# Shaping an antibody interface against a DUF433 protein

The target is a DUF433 domain-containing protein from the Patescibacteria group, and the sequence used here may be just one domain of it. The binding site spans helices and loops, with a mix of aromatic, aliphatic and charged side chains.

Target sequence: MKSNIVKDPDILEGTPVVLGTRIPVSRILFLFKQGYTIDEISLEYPQLSEKIVASVLEEIAENYGSKTA

Starting antibody Fv: VH: QITLKESGPTLVKPTQTLTLTCSFSGFSLSTSGVRVGWIRQPPGKALEWLALINYQGKTLHTTSLKTRLTISKDTSKNQVVLTMTNMDPVDTATYYCARDTRFEDSVSWTLDIWGQGTTVTVSS VL: ELVLTQPPSVSAAPGQKVTISCSGSSSNTGYYEVSWYQQLPGTAPKLLIYDDDERPSGIPDRFSGSKSGTSATLGITGLQTGDEADYYCGTEDLGSFELVFGGGTELTVL

Structure prediction before any mutation:
Amino acid sequence: MKSNIVKDPDILEGTPVVLGTRIPVSRILFLFKQGYTIDEISLEYPQLSEKIVASVLEEIAENYGSKTA
Amino acid sequence: QITLKESGPTLVKPTQTLTLTCSFSGFSLSTSGVRVGWIRQPPGKALEWLALINYQGKTLHTTSLKTRLTISKDTSKNQVVLTMTNMDPVDTATYYCARDTRFEDSVSWTLDIWGQGTTVTVSS
Amino acid sequence: ELVLTQPPSVSAAPGQKVTISCSGSSSNTGYYEVSWYQQLPGTAPKLLIYDDDERPSGIPDRFSGSKSGTSATLGITGLQTGDEADYYCGTEDLGSFELVFGGGTELTVL
Repeated sequence: MKSNIVKDPDILEGTPVVLGTRIPVSRILFLFKQGYTIDEISLEYPQLSEKIVASVLEEIAENYGSKTA
Repeated sequence: QITLKESGPTLVKPTQTLTLTCSFSGFSLSTSGVRVGWIRQPPGKALEWLALINYQGKTLHTTSLKTRLTISKDTSKNQVVLTMTNMDPVDTATYYCARDTRFEDSVSWTLDIWGQGTTVTVSS
Repeated sequence: ELVLTQPPSVSAAPGQKVTISCSGSSSNTGYYEVSWYQQLPGTAPKLLIYDDDERPSGIPDRFSGSKSGTSATLGITGLQTGDEADYYCGTEDLGSFELVFGGGTELTVL
């Protein structure tokens, strides 16, 4: 229900980051495209639980891969 | 104490393949948060990043040299190996390996400990 | 493609302050933290500053870093002749996540 992706002008000039962090969503996407699994991404960024990583990827897929009914 | 040391040939002929070994101690490439990278510096010129490898064997290479570079590791020996094919005189440089680390709470990776470098001359 | 631009050289007298700029040619340098490296003559580079303004252990506080927008700055106060070196900024390219270095700045202490 609540998004884990935040844009704040004071954090990386408004680049989408994971809520409560300075970790860009684009970094998570890059690692995923390079073949990292959700648990491997969470190991690279210990601030991010596997659940948070999964939630971010799901939110991105919903926004880019689906048509709103 | 954390150290890295480069080893390999100092003279290579054009078209030959260069193989460099980075031997390190004081850390292992067995957990997240640490990577090993290679950087070169032609005489009198700027630093140029080449490649890196992490604990899982995931790699990244500079795009301009991606077809010529291979990077691999032997975690049990604390070694990382860089291979560069089709050497040319313009590849004459000092080659460094360095530890790439992400400090606690950081987003960015930083080359915090460098080897002393090894100078490779490519000449007929 | 990200390009980091540094002045080729700077100079100042012993005891003075100098700054070295690092300017990005894309939005990438305004996003990711910048590192600074010192390369004394004939030696390997050494990390001076990470995360824009953090000093690793053993780096004196007369070395400082800052970043505003797409420009990062290394500051050195109380200049000593031992500070004569080449200085490089570095960051990750947002599009490729490759490490990019600036062209380097030669510091001369007169």

All structures and binding effects here are computed rather than measured, and they may be mistaken. Antibody residues are marked heavy or light and are numbered sequentially along each chain, without a standard antibody scheme. Each candidate is built on the best design so far and compared with it.

## Heavy-chain loops around target E40 and E44

Candidate 1. Does heavy L60Q/W109Y compromise binding relative to the starting design?

Prediction: No, it is an improvement. In CDR-H3, heavy W109 only grazes target R27, E44 and Y45, whereas tyrosine hydrogen-bonds to target E44. Heavy R102 also gains a salt bridge to that glutamate. In CDR-H2, heavy Q60 rests against target F30, as the leucine does. A hydroxyl suits a carboxylate, so the tyrosine is a plausible contributor, but the two effects cannot be separated. Both replacements are carried forward.

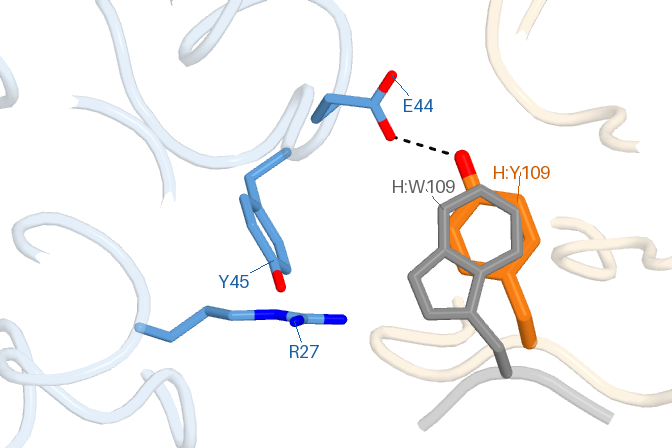
Heavy W109Y beside target R27, E44 and Y45, with the old side chain gray, the new one orange and the target's residues blue. Each close-up shows one of several predicted models, with close polar atoms joined by dashes; a bond that most other predictions lack is treated as absent in the text.

Candidate 2. Claim: heavy D100T/R102P binds better than the best design so far. Agree or disagree?

Prediction: Disagree; it is expected to bind worse. Heavy R102 engages target E44 through a salt bridge and a hydrogen bond to its backbone, while proline makes no lasting contact. Heavy position 100, also in CDR-H3, has no stable partner on the target either way. Heavy Q56 and Y109 lose hydrogen bonds, and new contacts from heavy R35 and Y55 apparently fail to compensate. Proline cannot donate a hydrogen bond and may also reshape the loop. Neither replacement is kept.

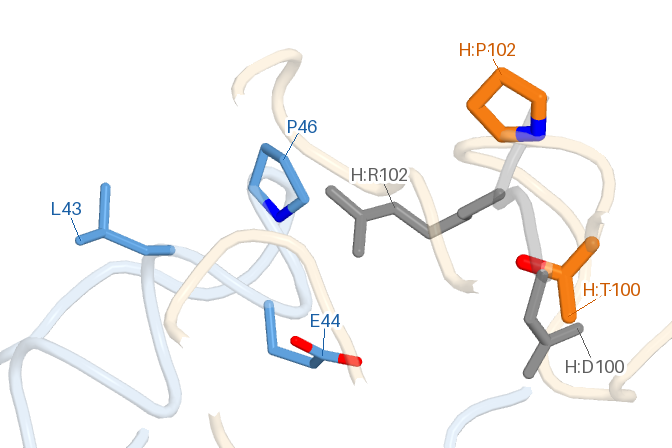
Heavy D100T/R102P with target L43, E44 and P46.

Candidate 3. Does heavy K58R/R102L help or hurt?

Prediction: Neither. In CDR-H2, heavy R58 keeps lysine's salt bridge to target E40 and its contacts with target G35 and Y36, adding a hydrogen bond to the backbone of target Q34. Heavy L102 gives up target E44 and lies against target Y45, which gains a hydrogen bond from the heavy V107 backbone. These gains and losses may cancel. The best design so far is unchanged.

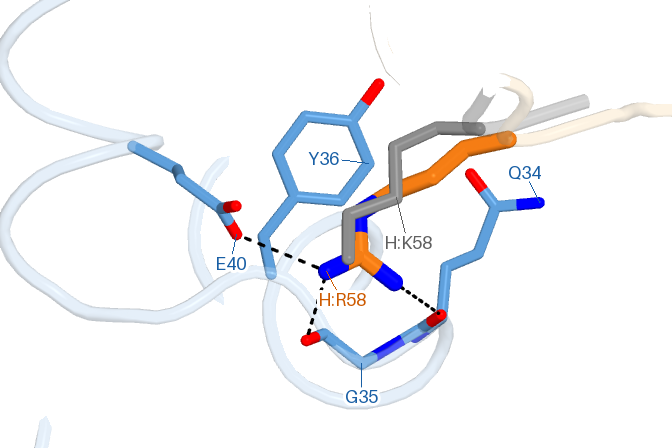
Heavy K58R with target Q34, G35, Y36 and E40.

## The light chain near target P24, and CDR-H2 near target Y36

Candidate 4. In which direction does light G30S/L94F shift affinity?

Prediction: Neither direction; affinity is likely about the same. In CDR-L3, light L94 contacts target L12, while phenylalanine sits against target T15 and P24 instead. Light position 30, in CDR-L1, stays peripheral. The heavy V107 backbone gains a hydrogen bond to target Y45, but heavy R102 and light E33 lose their salt bridges to target E44 and R22. This looks like an even trade, and the pair is not adopted.

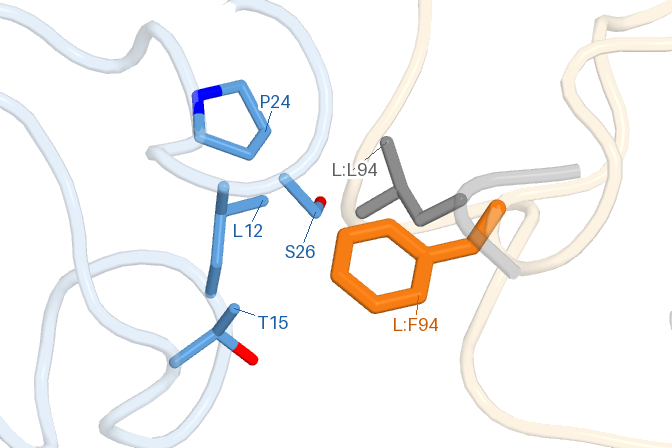
Light L94F with target L12, T15, P24 and S26.

Candidate 5. Say whether heavy K58H with light F97W raises binding.

Prediction: It does. Light F97 in CDR-L3 covers target S26, R27 and F30, and the larger tryptophan extends that coverage to target P24. Aromatic faces generally fit well against proline rings. Heavy H58 gives up lysine's salt bridge and its bond to the target G35 backbone, but stays against target Y36 and hydrogen-bonds to target E40. Nearby, heavy Y55 gains hydrogen bonds to target E44 and the target L43 backbone. Either replacement could contribute, and both are carried forward.

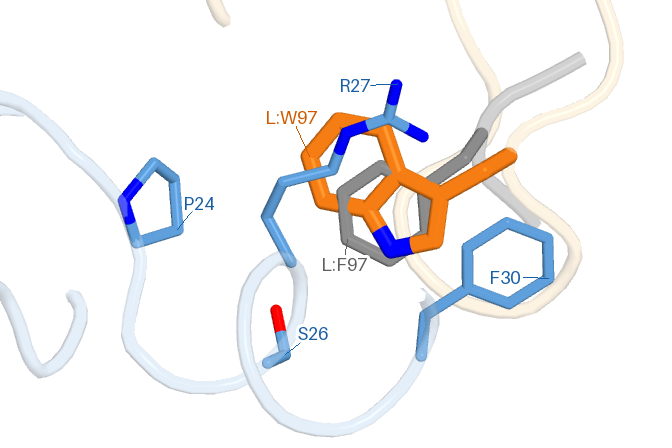
Light F97W with target P24, S26, R27 and F30.

Candidate 6. Does heavy V107E with light W97I compromise binding relative to the best design so far?

Prediction: Yes, it does. Light I97 touches target F30 and L31 but lets go of target P24, S26 and R27. In CDR-H3, heavy E107 keeps valine's contact with target I23, loses target R22 and hydrogen-bonds to target Q47. Other light-chain residues take up target R27, including light E92 through a salt bridge. Losing the broad ring may outweigh these gains, although the added charge could also matter. The pair is dropped.

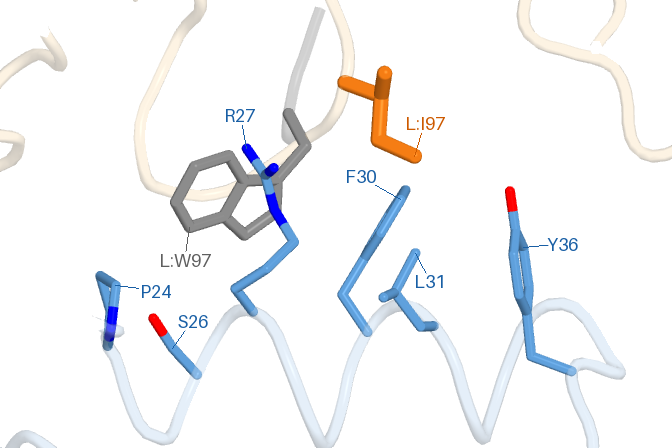
Light W97I with target P24, S26, R27, F30, L31 and Y36.

Candidate 7. Claim: heavy Y55H/H58V is a better binder than the best design so far. Agree or disagree?

Prediction: Disagree; modelled binding is weaker. Heavy Y55 hydrogen-bonds to the backbone of target L43 and E44 and to the latter's side chain, while the shorter histidine only brushes that glutamate. Heavy V58 contacts target Q34 and Y36 but has no polar group to replace histidine's bond to target E40. Both changes remove polar contacts from this acidic patch, which may explain the decline. Neither is kept.

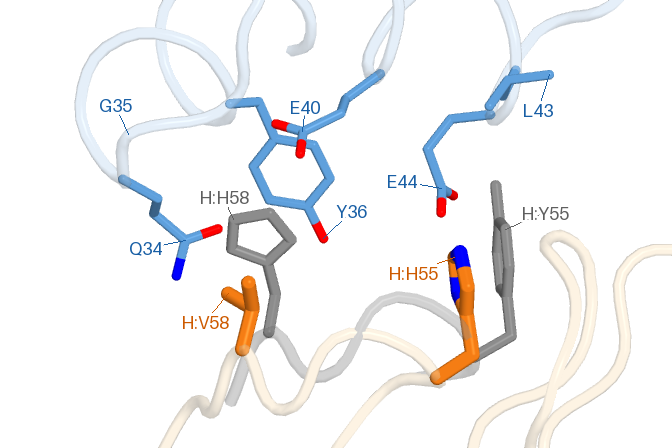
Heavy Y55H/H58V with target Q34, Y36, E40, L43 and E44.

Candidate 8. Does light T29L/W97Y help or hurt?

Prediction: It hurts, by a wide margin. Light Y97 retains target R27 and F30 and adds target L31, but loses target P24 and S26. In CDR-L1, light position 29 goes from skimming target T15 to having no consistent contact. Across the interface, heavy Y55 and Q56 lose hydrogen bonds. Tyrosine may be a poor stand-in for tryptophan, or leucine may disturb its own loop; the contacts do not settle why the drop is so large. The pair is discarded.

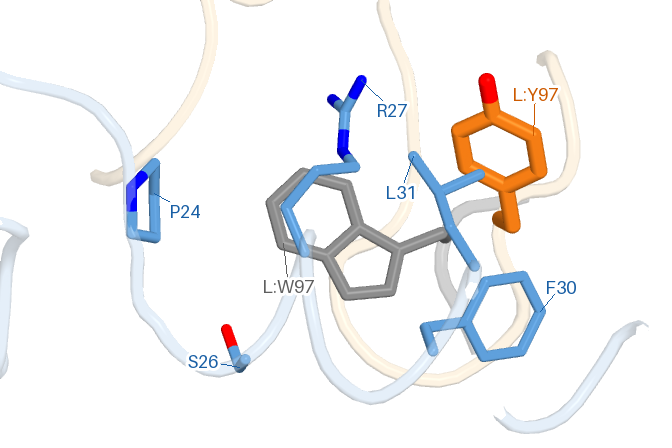
Light W97Y with target P24, S26, R27, F30 and L31.

## Around target F30

Candidate 9. Which way does heavy Q60L with light W97F move affinity?

Prediction: Downward; affinity likely drops. Both positions return to their starting residues. Heavy position 60 lies against target F30 either way, while light F97 no longer reaches target P24. Heavy Y55 and Q56 lose bonds to the target backbone, and heavy V107 leaves target I23. The result fits a preference for the larger ring, though a role for heavy Q60 remains possible. The reversions are not kept.

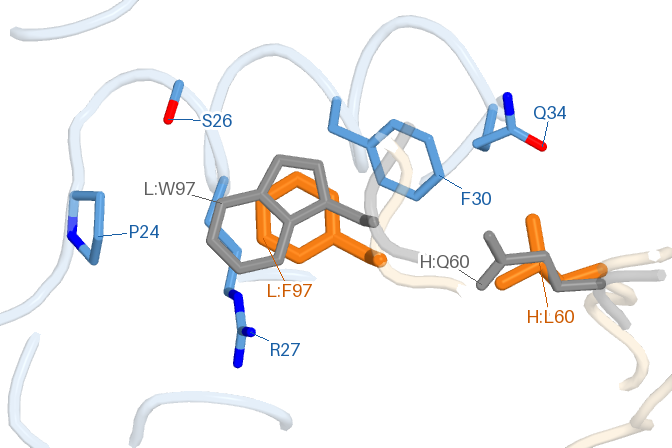
Light W97F and heavy Q60L with target P24, S26, R27, F30 and Q34.

Candidate 10. Say whether light S96Y raises binding.

Prediction: It doesn't; computed binding is flat. Serine and tyrosine at this CDR-L3 position both make only glancing contact with target F30. The added ring apparently finds no surface to cover, so light S96 stays.

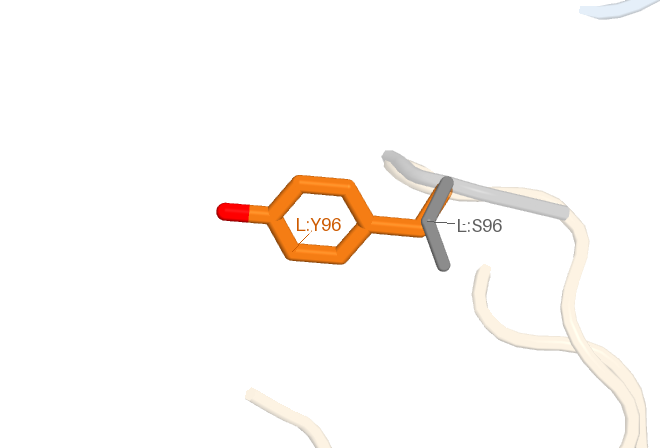
Light S96Y, with no target residue close enough to be drawn.

Candidate 11. Does heavy R102N with light S96F compromise binding relative to the best design so far?

Prediction: Yes, it weakens it. Short, neutral heavy N102 hardly reaches target E44, losing arginine's salt bridge and its bond to the backbone. Heavy Y55 and Q56 also lose hydrogen bonds. Light F96 remains at the fringe of target F30. Since tyrosine there makes little difference, the heavy-chain replacement is the likelier cause, though it is not tested alone. Both are set aside.

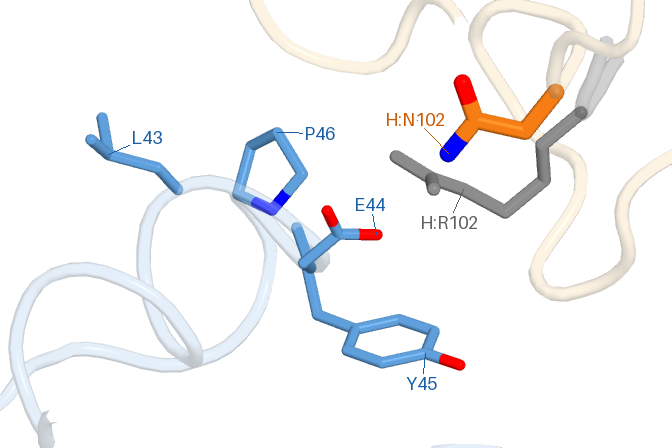
Heavy R102N with target L43, E44, Y45 and P46.

## Target Y36 and the neighbouring glutamates

Candidate 12. Claim: heavy N54S/Y109F binds better than the best design so far. Agree or disagree?

Prediction: Disagree; it is expected to bind less well. Heavy N54 in CDR-H2 hydrogen-bonds to target Y36, which the shorter serine scarcely reaches. Heavy F109 still lies against target E44 but lacks the hydroxyl that bonds to it. Hydrogen bonds from heavy Y55 and Q56 disappear too, suggesting that these polar contacts support one another. The pair is not adopted.

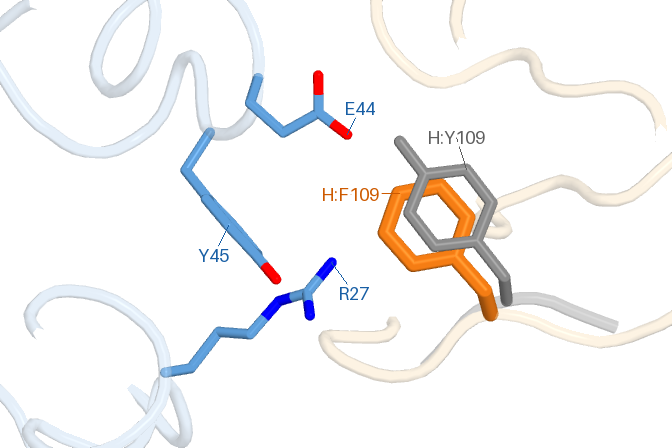
Heavy Y109F with target R27, E44 and Y45.

Candidate 13. Does heavy Q56W/H58W help or hurt?

Prediction: It hurts badly. Heavy Q56 and H58 both contact and hydrogen-bond to target E40, and neither tryptophan does. Heavy W56 settles against target Y36, while heavy W58 spreads over target F30, Q34 and Y36 and bonds to the glutamine. Heavy Y55 loses bonds to target L43 and E44. Two bulky rings so close together may displace CDR-H2 from its polar partners. Neither is kept.

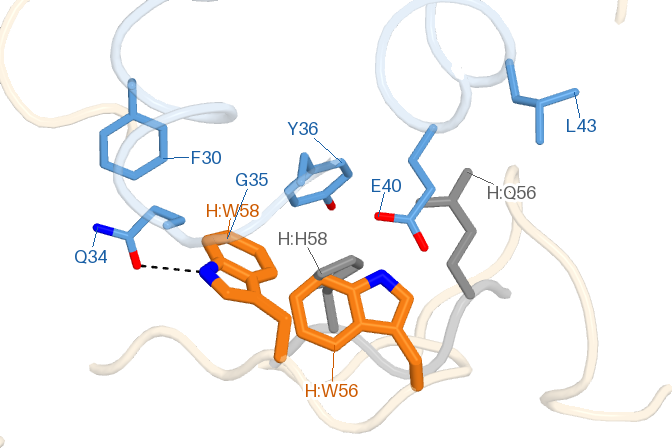
Heavy Q56W/H58W with target F30, Q34, G35, Y36, E40 and L43.

## Across the site, from target L12 to E44

Candidate 14. Predict the direction in which light L94W shifts affinity.

Prediction: Upward; affinity likely rises. In the best design so far, light L94 merely brushes target S26, whereas tryptophan spans target L12 and P24. Covering both nonpolar residues may be the advantage, since the phenylalanine in candidate 4 reaches the proline but not the leucine. Heavy R102 and V107 gain contacts with target Y45, while heavy Y55, heavy Y109 and light Y32 give up some contact. As the only replacement, light L94W earns the credit and is carried forward.

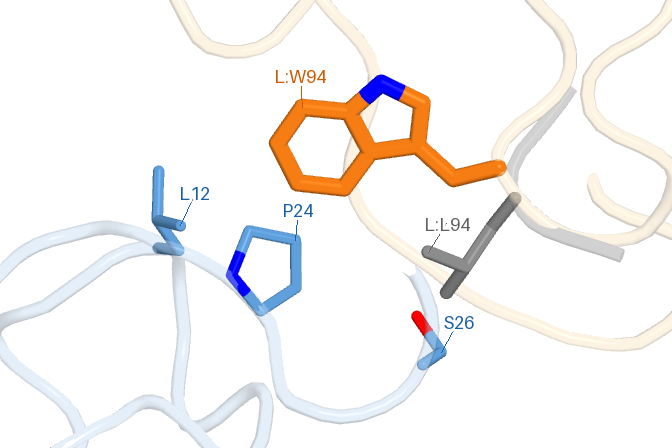
Light L94W with target L12, P24 and S26.

Candidate 15. Say whether heavy N54W/Y109V raises binding.

Prediction: It doesn't; it lowers it sharply. The replacements remove the side chains that hydrogen-bond to target Y36 and E44. No reliable bound arrangement emerges, so the new contacts cannot be described. Crowding at heavy position 54 and a gap at heavy position 109 are only conjectures. The pair is discarded.

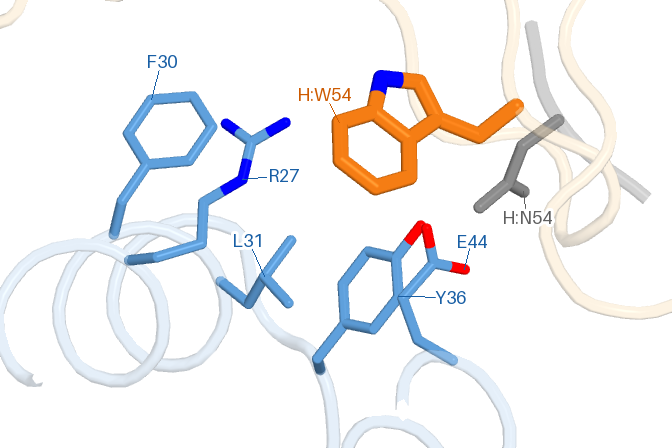
Heavy N54W with target R27, F30, L31, Y36 and E44.

Candidate 16. Does light W97I alone compromise binding relative to the best design so far?

Prediction: Yes, it does. Light W97 lies across target P24, R27 and F30, and isoleucine keeps only the phenylalanine contact. The electrostatics look better, as light E92 gains a salt bridge to target R27 and the like-charged heavy R35 is no longer near that arginine. Predicted binding still falls, suggesting that broad ring contact is worth more here. Light W97 stays.

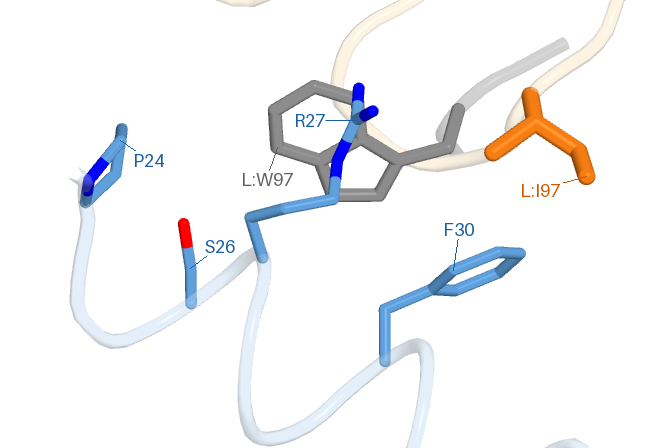
Light W97I with target P24, S26, R27 and F30.

## The whole interface

The best design overall is candidate 14, carrying heavy K58H/L60Q/W109Y and light L94W/F97W. It is predicted to bind far better than the starting design, with moderate confidence in the modelled interface.

Final sequence: VH: QITLKESGPTLVKPTQTLTLTCSFSGFSLSTSGVRVGWIRQPPGKALEWLALINYQGHTQHTTSLKTRLTISKDTSKNQVVLTMTNMDPVDTATYYCARDTRFEDSVSYTLDIWGQGTTVTVSS VL: ELVLTQPPSVSAAPGQKVTISCSGSSSNTGYYEVSWYQQLPGTAPKLLIYDDDERPSGIPDRFSGSKSGTSATLGITGLQTGDEADYYCGTEDWGSWELVFGGGTELTVL

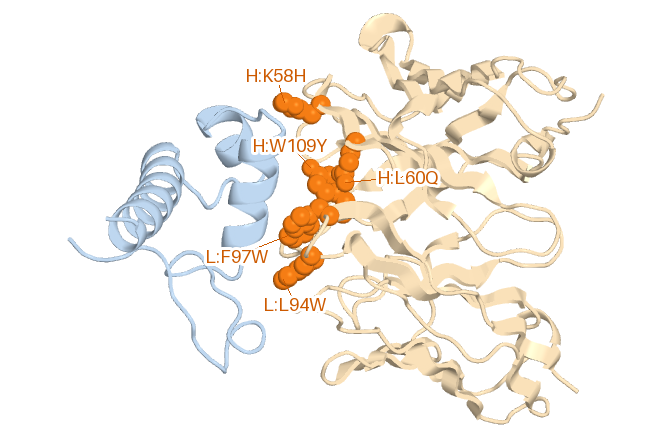
The final complex, with the target pale blue, the binder pale orange and the side chains that differ from the start as orange spheres.

On the light chain, the predictions favor broad aromatic rings: light W94 over target L12 and P24, and light W97 over target P24, R27 and F30. These choices have the clearest support, because each is tested by a single replacement. A ring at peripheral light position 96 brings no evident gain.

On the heavy chain, they favor polar side chains that reach their hydrogen-bond partners: heavy N54 to target Y36, heavy H58 to target E40, and heavy Y55, R102 and Y109 to target E44. Heavy Q56 and Q60 rest against target E40 and F30, respectively. This evidence comes from paired replacements, so individual contributions are less certain, and leucine at heavy position 102 is tolerated alongside heavy K58R.

The predictions argue against shrinking light W97, stripping hydrogen-bonding groups from the heavy loops, or crowding CDR-H2 with tryptophans. A new salt bridge is no assurance of better predicted binding when it comes at the cost of these contacts.